A helical minibinder against a dITP/XTP pyrophosphatase

The starting design was a 92-residue minibinder that laid its first and third helices against a dITP/XTP pyrophosphatase from Nitrososphaerota. All structures and binding outcomes described here are computational predictions, and none comes from an assay.

Target sequence: MRRSSEVVFATTNANKYAEARGILAGFGIRARRLRRTLAEPQSTSLQVIAAAKARLAFSICRRPVVAEDAGLFVESLGGFPGPYSSYIASTIGNAGILRLVGRDRSARFVSVAAYCDGRTPRTFTGVVRGSISRREAGGGWGFDPIFRADGAGPYSDAGAKARSSHRVLALGRFARWYLRNL

Starting binder: SEEEEEEEERREEYKIVAKNPLEKALFILEAFLKLIPDPKDRKIVKKDYKELKKLAKELEYGSPSAVKKALKQTKKFMRSLFDILVRSRERR

This is the structural model for those sequences.
Amino acid sequence: MRRSSEVVFATTNANKYAEARGILAGFGIRARRLRRTLAEPQSTSLQVIAAAKARLAFSICRRPVVAEDAGLFVESLGGFPGPYSSYIASTIGNAGILRLVGRDRSARFVSVAAYCDGRTPRTFTGVVRGSISRREAGGGWGFDPIFRADGAGPYSDAGAKARSSHRVLALGRFARWYLRNL
Amino acid sequence: SEEEEEEEERREEYKIVAKNPLEKALFILEAFLKLIPDPKDRKIVKKDYKELKKLAKELEYGSPSAVKKALKQTKKFMRSLFDILVRSRERR
Repeated sequence: MRRSSEVVFATTNANKYAEARGILAGFGIRARRLRRTLAEPQSTSLQVIAAAKARLAFSICRRPVVAEDAGLFVESLGGFPGPYSSYIASTIGNAGILRLVGRDRSARFVSVAAYCDGRTPRTFTGVVRGSISRREAGGGWGFDPIFRADGAGPYSDAGAKARSSHRVLALGRFARWYLRNL
Repeated sequence: SEEEEEEEERREEYKIVAKNPLEKALFILEAFLKLIPDPKDRKIVKKDYKELKKLAKELEYGSPSAVKKALKQTKKFMRSLFDILVRSRERR
């Protein structure tokens, strides 16, 4: 039996929460949601942003909490949109990214999970390398219709994404660490 | 007191809305500036960027409605700048 088999997951993004809940459930960790908009520092580091969000979320709920920050990094665009991914998805969207990407279509999807229990936050990073497809195709959310993971296939395939996404990697690292330290 | 705590919470929440969203938009505009190859197009974007910096500074402690209006204008600028960026890169 695990005493802290439940954690708070701080997000206002329903898609992110659904993914996080499913991933953590696979480790026997129940996720409870904190639905609060969290101020973000001005930073190009997902680690800095995620840690700041986790610290703020802890101050609000006073419970051990996980926050996450994630982004699509297109290499030929110097990593753009990167930390700006949510804003770019809501403005120029997938179609915008497709018009900007050049001959080198390589990209990374990166997730950083940050855990805070009142002490200095710990971060756990997941990186999936891949490429930007030539067209929007399939379903999913955010940039899923245009990202193909190397060796695992398109994020628009929900099964493929669920097995091996950047969020799976980041939260898996968190979960294994968390369970060892009970 | 409870009134003081509620006022401080309101000020913090207001500050987050006023400061964080406009600052994020400025970061994104800086990223667009770096991607534009044509000097003439960069000059146009730089002018708009300077105007948004002035607005963000003026609205640091501005009303929620003024910040919301500024964010709408920022989104319109981003679409405009995106069109400039796409045309500039397509000419290459």

On helix 1, Ile16 rested on the target's Ala39, and Glu23 hydrogen-bonded to its Gln42. Further along, Phe27, Ile28, Phe32 and Leu35 covered a largely aromatic target patch of Leu77, Phe80, Tyr84 and Tyr87. Helix 3 faced a helical stretch of the target, with Met78 against Tyr87 and Phe82 among Ile92, Gly96, Arg99 and Leu100. The binder's Leu85 and Val86 extended that contact, and its Glu90 formed a salt bridge with target Arg99.

The first mutant, E13D/P21A, was expected to be a stronger binder than the start. Neither original residue had held a steady contact, but Asp13 now met target Thr37 and Ala21 met target Tyr87. The binder's Asn20 also gained hydrogen bonds to the backbone of target Leu38 and Glu40, while Leu35, Leu85 and Glu90 lost their contacts. Removing a proline may have let helix 1 settle better, though the two changes cannot be separated. Both were kept.

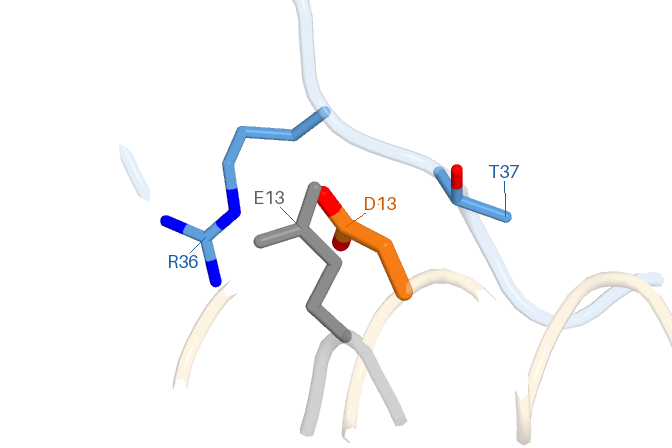
E13D near target Arg36 and Thr37, with the old binder laid onto the new pose, the old side chain in gray, the new one in orange and target residues in blue. Dashes in these pictures mark polar contacts in a single prediction; some don't hold up in repeat predictions, and the text doesn't count them.

Adding V17E was predicted to be strongly beneficial. Val17 had leaned on target Thr37, whereas the glutamate hardly reached it. The gains lay nearby, where the binder's Glu9 and Asp13 engaged target Arg36, Asp13 through a salt bridge. The benefit was therefore probably indirect, perhaps from a more acidic helix face beside that arginine. This became the best design so far.

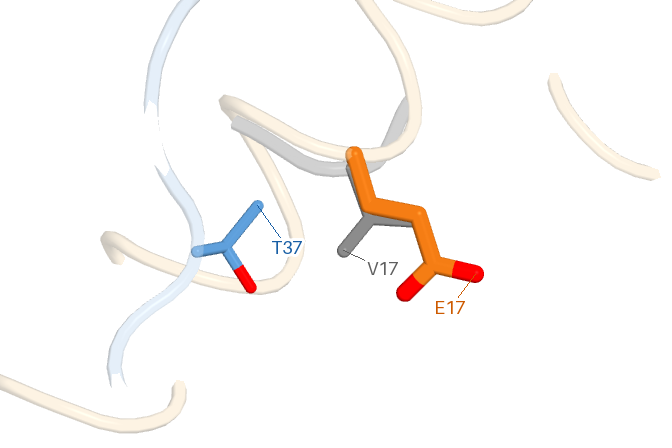
V17E beside target Thr37.

K24N was expected to give a much weaker binder and was dropped. Lys24 had lain along target Tyr84 and Tyr87 while its amino group paired with target Glu40. Asparagine kept the tyrosine contacts but, being short and neutral, lost the salt bridge. Packing around target Arg36 and Phe80 also slipped, so in this background the lysine may have helped to seat the whole helix.

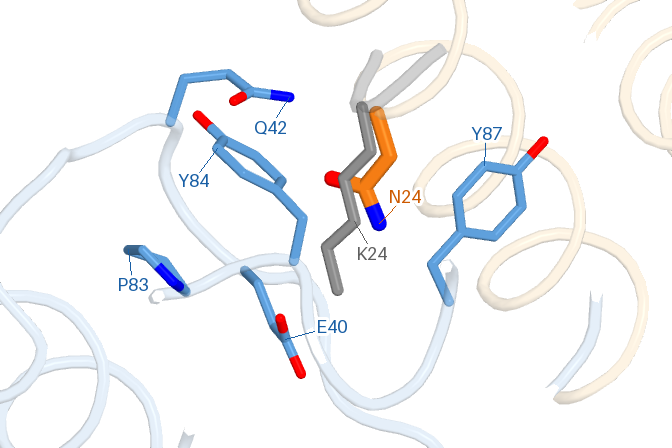
K24N among target Glu40, Tyr84 and Tyr87.

T74I, on helix 3, was predicted to be strongly deleterious. Thr74 had hydrogen-bonded to target Tyr87 through both side chain and backbone, and isoleucine kept only a nonpolar contact. The tyrosine seems to prefer a small hydroxyl-bearing partner here to added hydrophobic bulk. Threonine stayed.

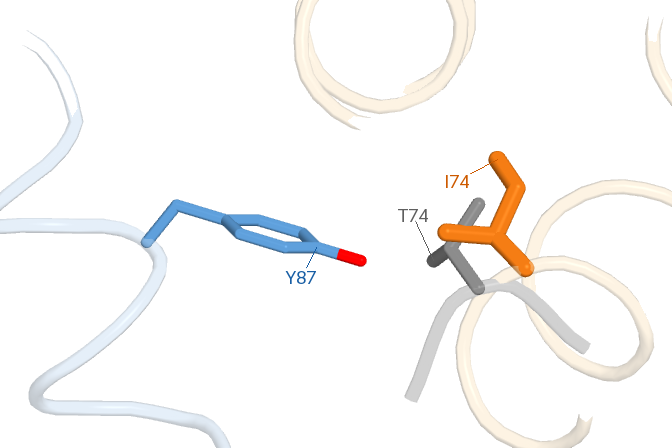
T74I against target Tyr87.

The pair R79F/R89K was predicted to be neutral. Phe79 lay against target Thr91 and Ile92, which the arginine had only grazed. Lys89 traded the arginine's hydrogen bond to the backbone of target Leu100 for bonds to the backbone of Arg99 and Val101, and also touched Leu100. The binder's Lys75 lost target Thr91, however, which may have offset these gains. The pair was not adopted.

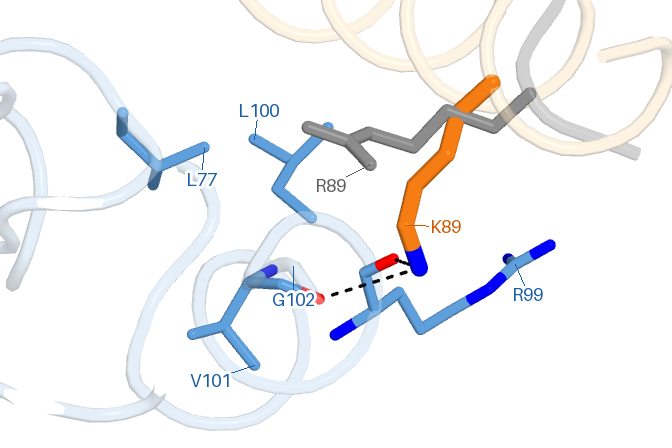
R89K near target Arg99, Leu100 and Val101.

I16L/E17W/K24H was expected to bind far more weakly than the best design so far. Leu16 added a contact with target Leu38, and Trp17 reached target Thr37. His24, though, offered target Glu40 only a hydrogen bond and left both tyrosines, while the binder's Glu9 and Asp13 let go of target Arg36. Extra bulk apparently did not make up for the lost ion pairs, although no one change can be blamed. All were discarded.

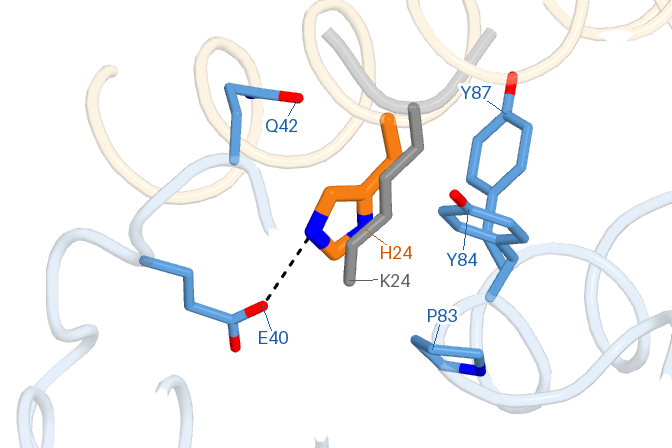
K24H with target Glu40, Tyr84 and Tyr87.

For R79D the prediction was strongly deleterious, and it too was rejected. Arg79 had been at the fringe of target Thr91 and Ile92, and aspartate made no lasting contact. A short carboxylate plausibly suits that partly hydrophobic surface poorly. Helix 1 also lost contacts with target Arg36, Thr37 and Gln42, but the local change does little to explain so large an effect.

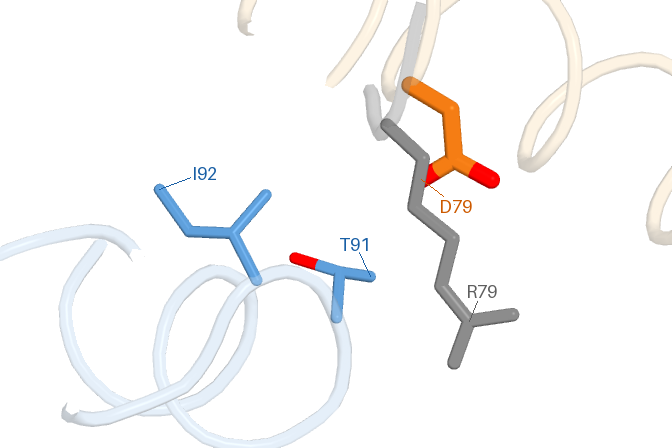
R79D near target Thr91 and Ile92.

I16V/T74S/R89K was predicted to be beneficial. Val16 kept target Thr37 and Ala39 and added Leu38. Ser74 gave up threonine's packing against target Tyr87 but, unlike isoleucine, preserved the hydrogen bonding, which suggests that the hydroxyl mattered more than the methyl group. Lys89 bonded to the backbone of target Arg99 and lay against Leu100. The credit could not be divided, and all three changes entered the best design so far.

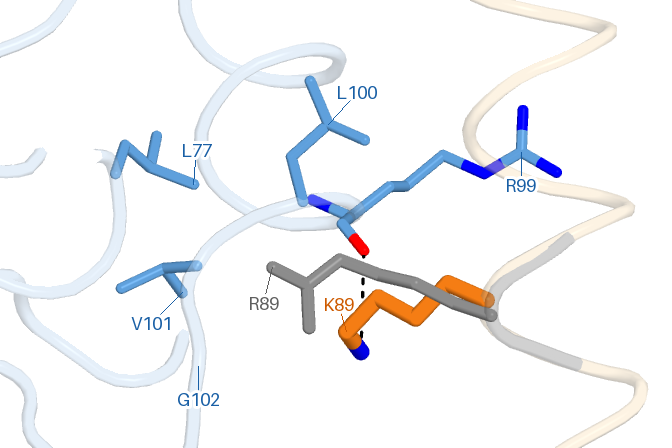
R89K beside target Arg99 and Leu100.

With D13E/E23L/K89V, a much weaker binder was expected. Glu13 still paired with target Arg36 but lost aspartate's contact and backbone hydrogen bond with target Thr37. Leu23 sat against target Gln42, which the glutamate had by now almost left. Val89 only brushed target Arg99 and Leu100, and its side chain could not donate a hydrogen bond as lysine had. Loosening both ends of the interface is a likely explanation, and the mutant was set aside.

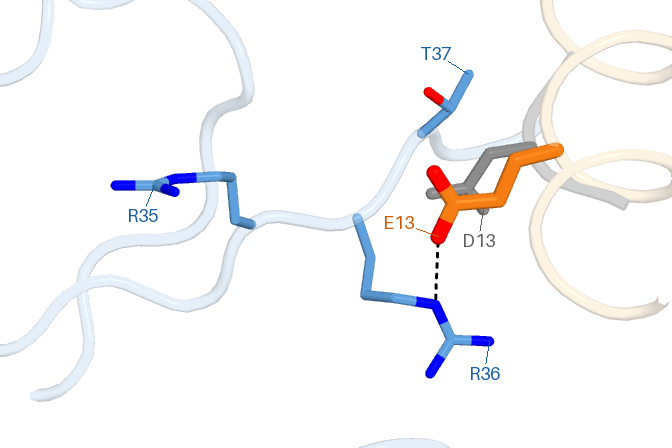
D13E near target Arg36 and Thr37.

E9L/F32L/F82L came out neutral in the prediction. Leu9 lost target Arg36, and Leu32 no longer reached target Phe80. On helix 3, Leu82 kept target Ile92 and Leu100 and added Gly96 and Arg99, while the binder's Asp83 formed a salt bridge with Arg99. Gains and losses may have cancelled, or these contacts may have counted for little. Nothing was carried forward.

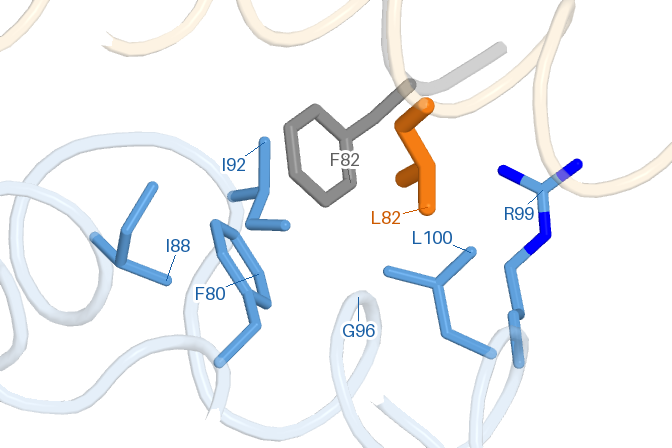
F82L among target Ile92, Gly96, Arg99 and Leu100.

A21D/R79F/F82T was expected to be a stronger binder. Asp21 touched target Tyr87 as alanine had. Phe79 replaced the arginine's hydrogen bond to the backbone of target Thr91 with packing against Thr91 and Ile92, while the smaller Thr82 left Ile92 and kept Leu100. The salt bridge from binder Asp83 to target Arg99 appeared again, as it had with Leu82, so removing the ring at 82 may make room for it. The individual contributions were unresolved, and the triple mutant became the best design so far.

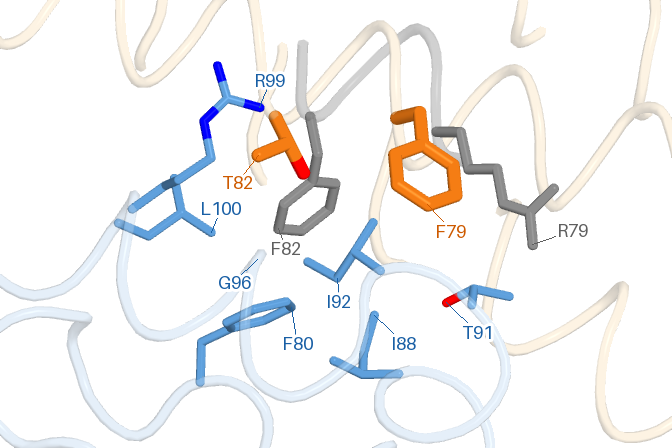
F82T and R79F facing target Thr91, Ile92, Arg99 and Leu100.

M78F/D83S was predicted to be highly deleterious and was not kept. Met78 had spanned target Tyr87 and Thr91, whereas phenylalanine contacted Tyr87 and Ile88, and the binder's Ile28 lost its hold on those same residues. The rigid ring may thus have crowded helix 1. Ser83 gave up the salt bridge to target Arg99, and the one from binder Asp13 to target Arg36 also went, so either change could have been responsible.

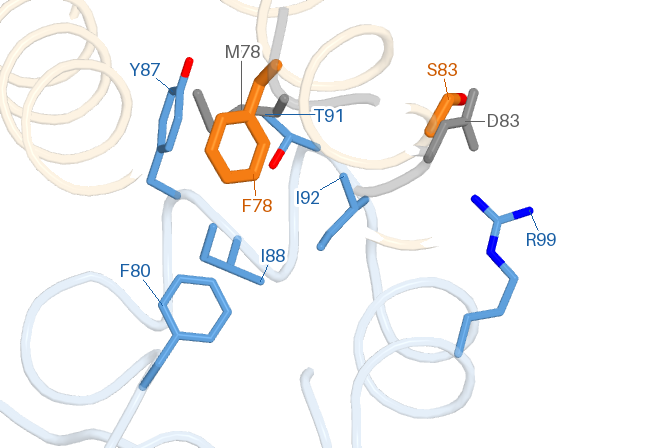
M78F and D83S with target Tyr87, Ile88, Thr91 and Arg99.

The predicted effect of E12R/D21A/E23Q was neutral. Glu12 had made no steady contact, and arginine there put a positive charge near target Arg36. Ala21 still met target Tyr87, and Gln23 rested on target Gln42 where glutamate had merely skimmed Glu40. Any repulsion was apparently mild or compensated, and the best design so far stood.

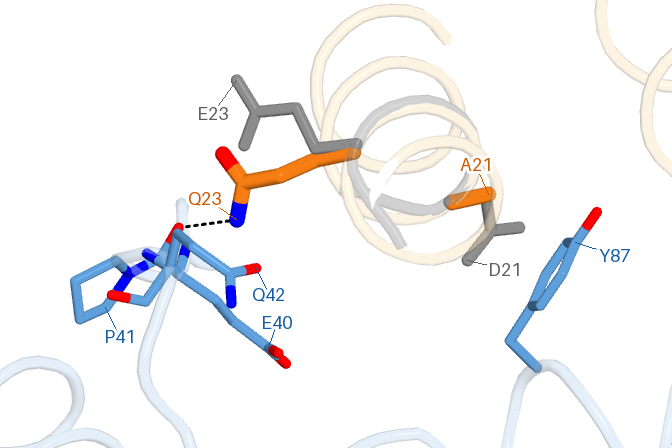
E23Q and D21A near target Glu40, Gln42 and Tyr87.

N20T/K24E/F27R was expected to be a far weaker binder and was rejected. Thr20 lost asparagine's hydrogen bonds to the backbone of target Leu38 and Glu40. Glu24 left target Glu40 and the tyrosines to bond with Thr44, and Arg27 moved to target Gly78 from phenylalanine's place on Gln42 and Tyr84. The whole binder shifted, plausibly because its backbone anchor was gone and an acid had replaced the partner of acidic Glu40.

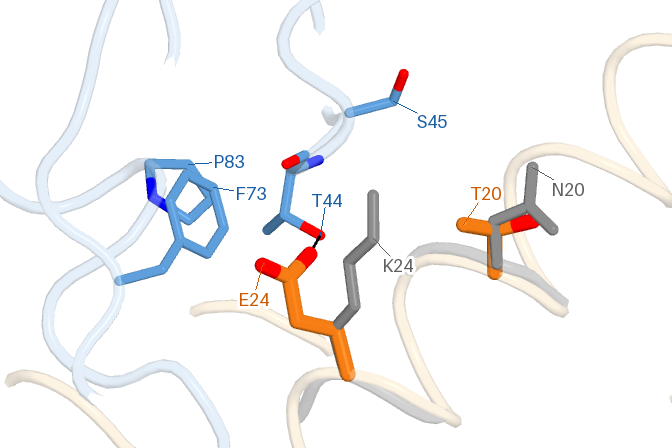
K24E and N20T near target Thr44 and Pro83, with the old binder laid onto the new pose.

D21A/K24N/F27A was predicted to be neutral and was not adopted. Ala21 stayed on target Tyr87, Asn24 kept both target tyrosines without the Glu40 salt bridge, and Ala27 kept target Tyr84 but lost Gln42. Since K24N alone had been predicted to be so costly earlier, the need for that salt bridge seems to depend on the rest of the binder.

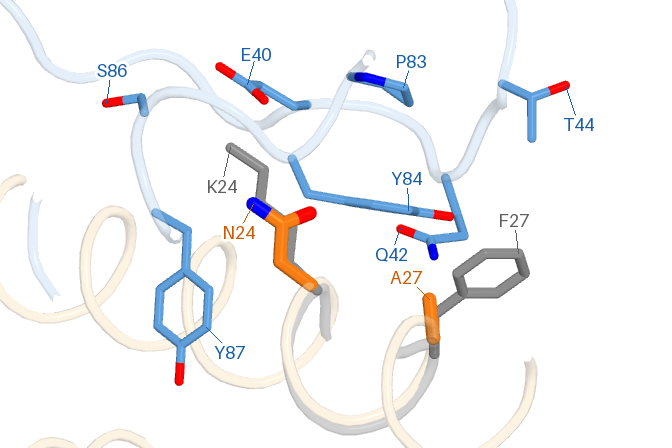
K24N and F27A among target Glu40, Gln42, Tyr84 and Tyr87.

K24N/F27A, with Asp21 left in place, was likewise expected to bind about as well as the best design so far. The contacts at 24 and 27 changed in the same way, so the choice of alanine or aspartate at 21 appeared to matter little. Either F27A or the changes accumulated since the single K24N mutant may have made asparagine tolerable, and the contacts do not say which. Lys24 and Phe27 were retained.

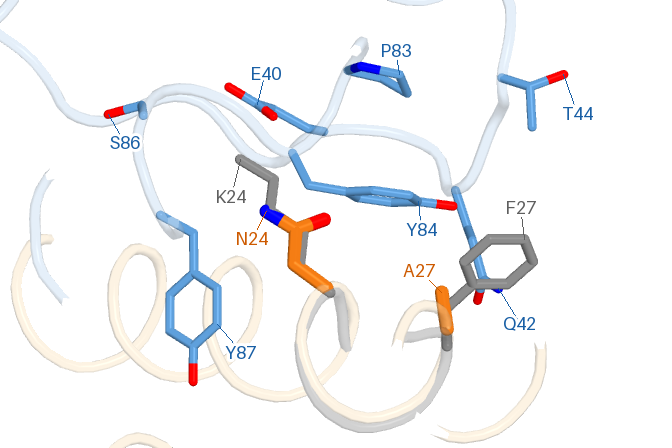
K24N and F27A beside target Gln42, Tyr84 and Tyr87.

F32H was predicted to be neutral and was not kept. Histidine lay against target Phe80 as phenylalanine had, suggesting that this edge of the interface accepts a more polar ring.

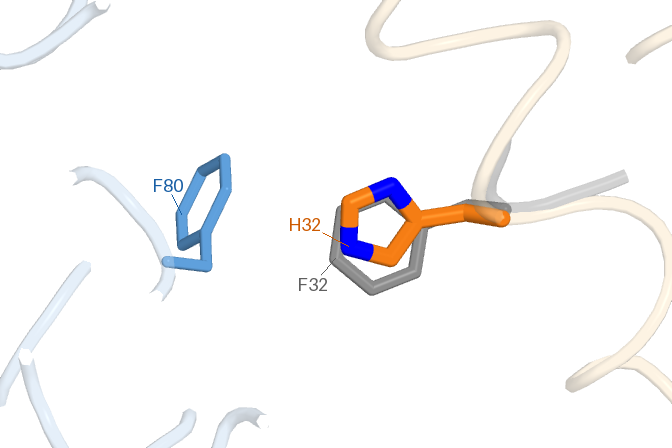
F32H against target Phe80.

The best design overall was therefore the A21D/R79F/F82T mutant, which differed from the start by E13D/V16-position and other accumulated changes, in full E13D/I16V/V17E/P21D/T74S/R79F/F82T/R89K. It was expected to be a much stronger binder than the starting design, and its interface was modelled with confidence.

Final binder: SEEEEEEEERREDYKVEAKNDLEKALFILEAFLKLIPDPKDRKIVKKDYKELKKLAKELEYGSPSAVKKALKQSKKFMFSLTDILVRSKERR

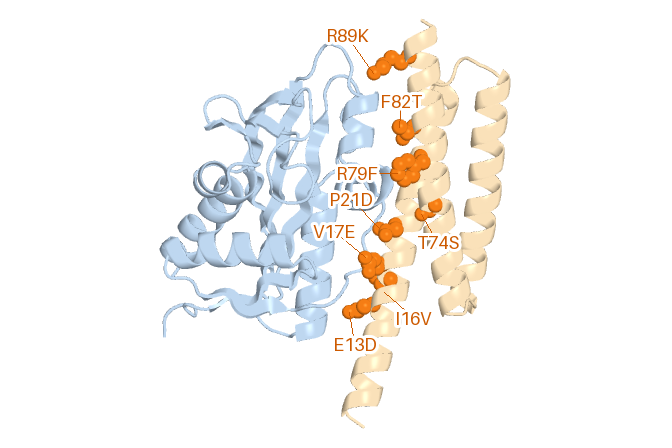
The final complex, with the target in pale blue, the binder in pale orange and side chains that differ from the start as orange spheres.

Along the target loop from Arg36 to Glu40, the predictions favor an acidic face on helix 1. Binder Glu9 and Asp13 paired with the arginine, Glu17 seemed to help indirectly, Val16 covered target Thr37 and Ala39, and Asn20 bonded to the loop backbone. At binder position 24 they favor lysine, which reached target Glu40 across Tyr84 and Tyr87, although asparagine was tolerated in the later design alongside Ala27. Target Tyr87 was the center of the interface, enclosed by binder Ala25, Ile28 and a flexible Met78, and hydrogen-bonded by serine or threonine at 74.

Further along helix 3, the predictions favor the combination of Phe79 over target Thr91 and Ile92, a modest side chain at 82, Asp83 opposite target Arg99, and a long hydrogen-bond donor at 89 for the nearby backbone. Binder positions 21 and 32 appeared forgiving. The clearest things to avoid are isoleucine at 74 and aspartate at 79, each strongly deleterious on its own in the predictions. Threonine at 20, glutamate or histidine at 24, phenylalanine at 78, serine at 83 and valine at 89 are also suspect, though each was seen only together with other changes.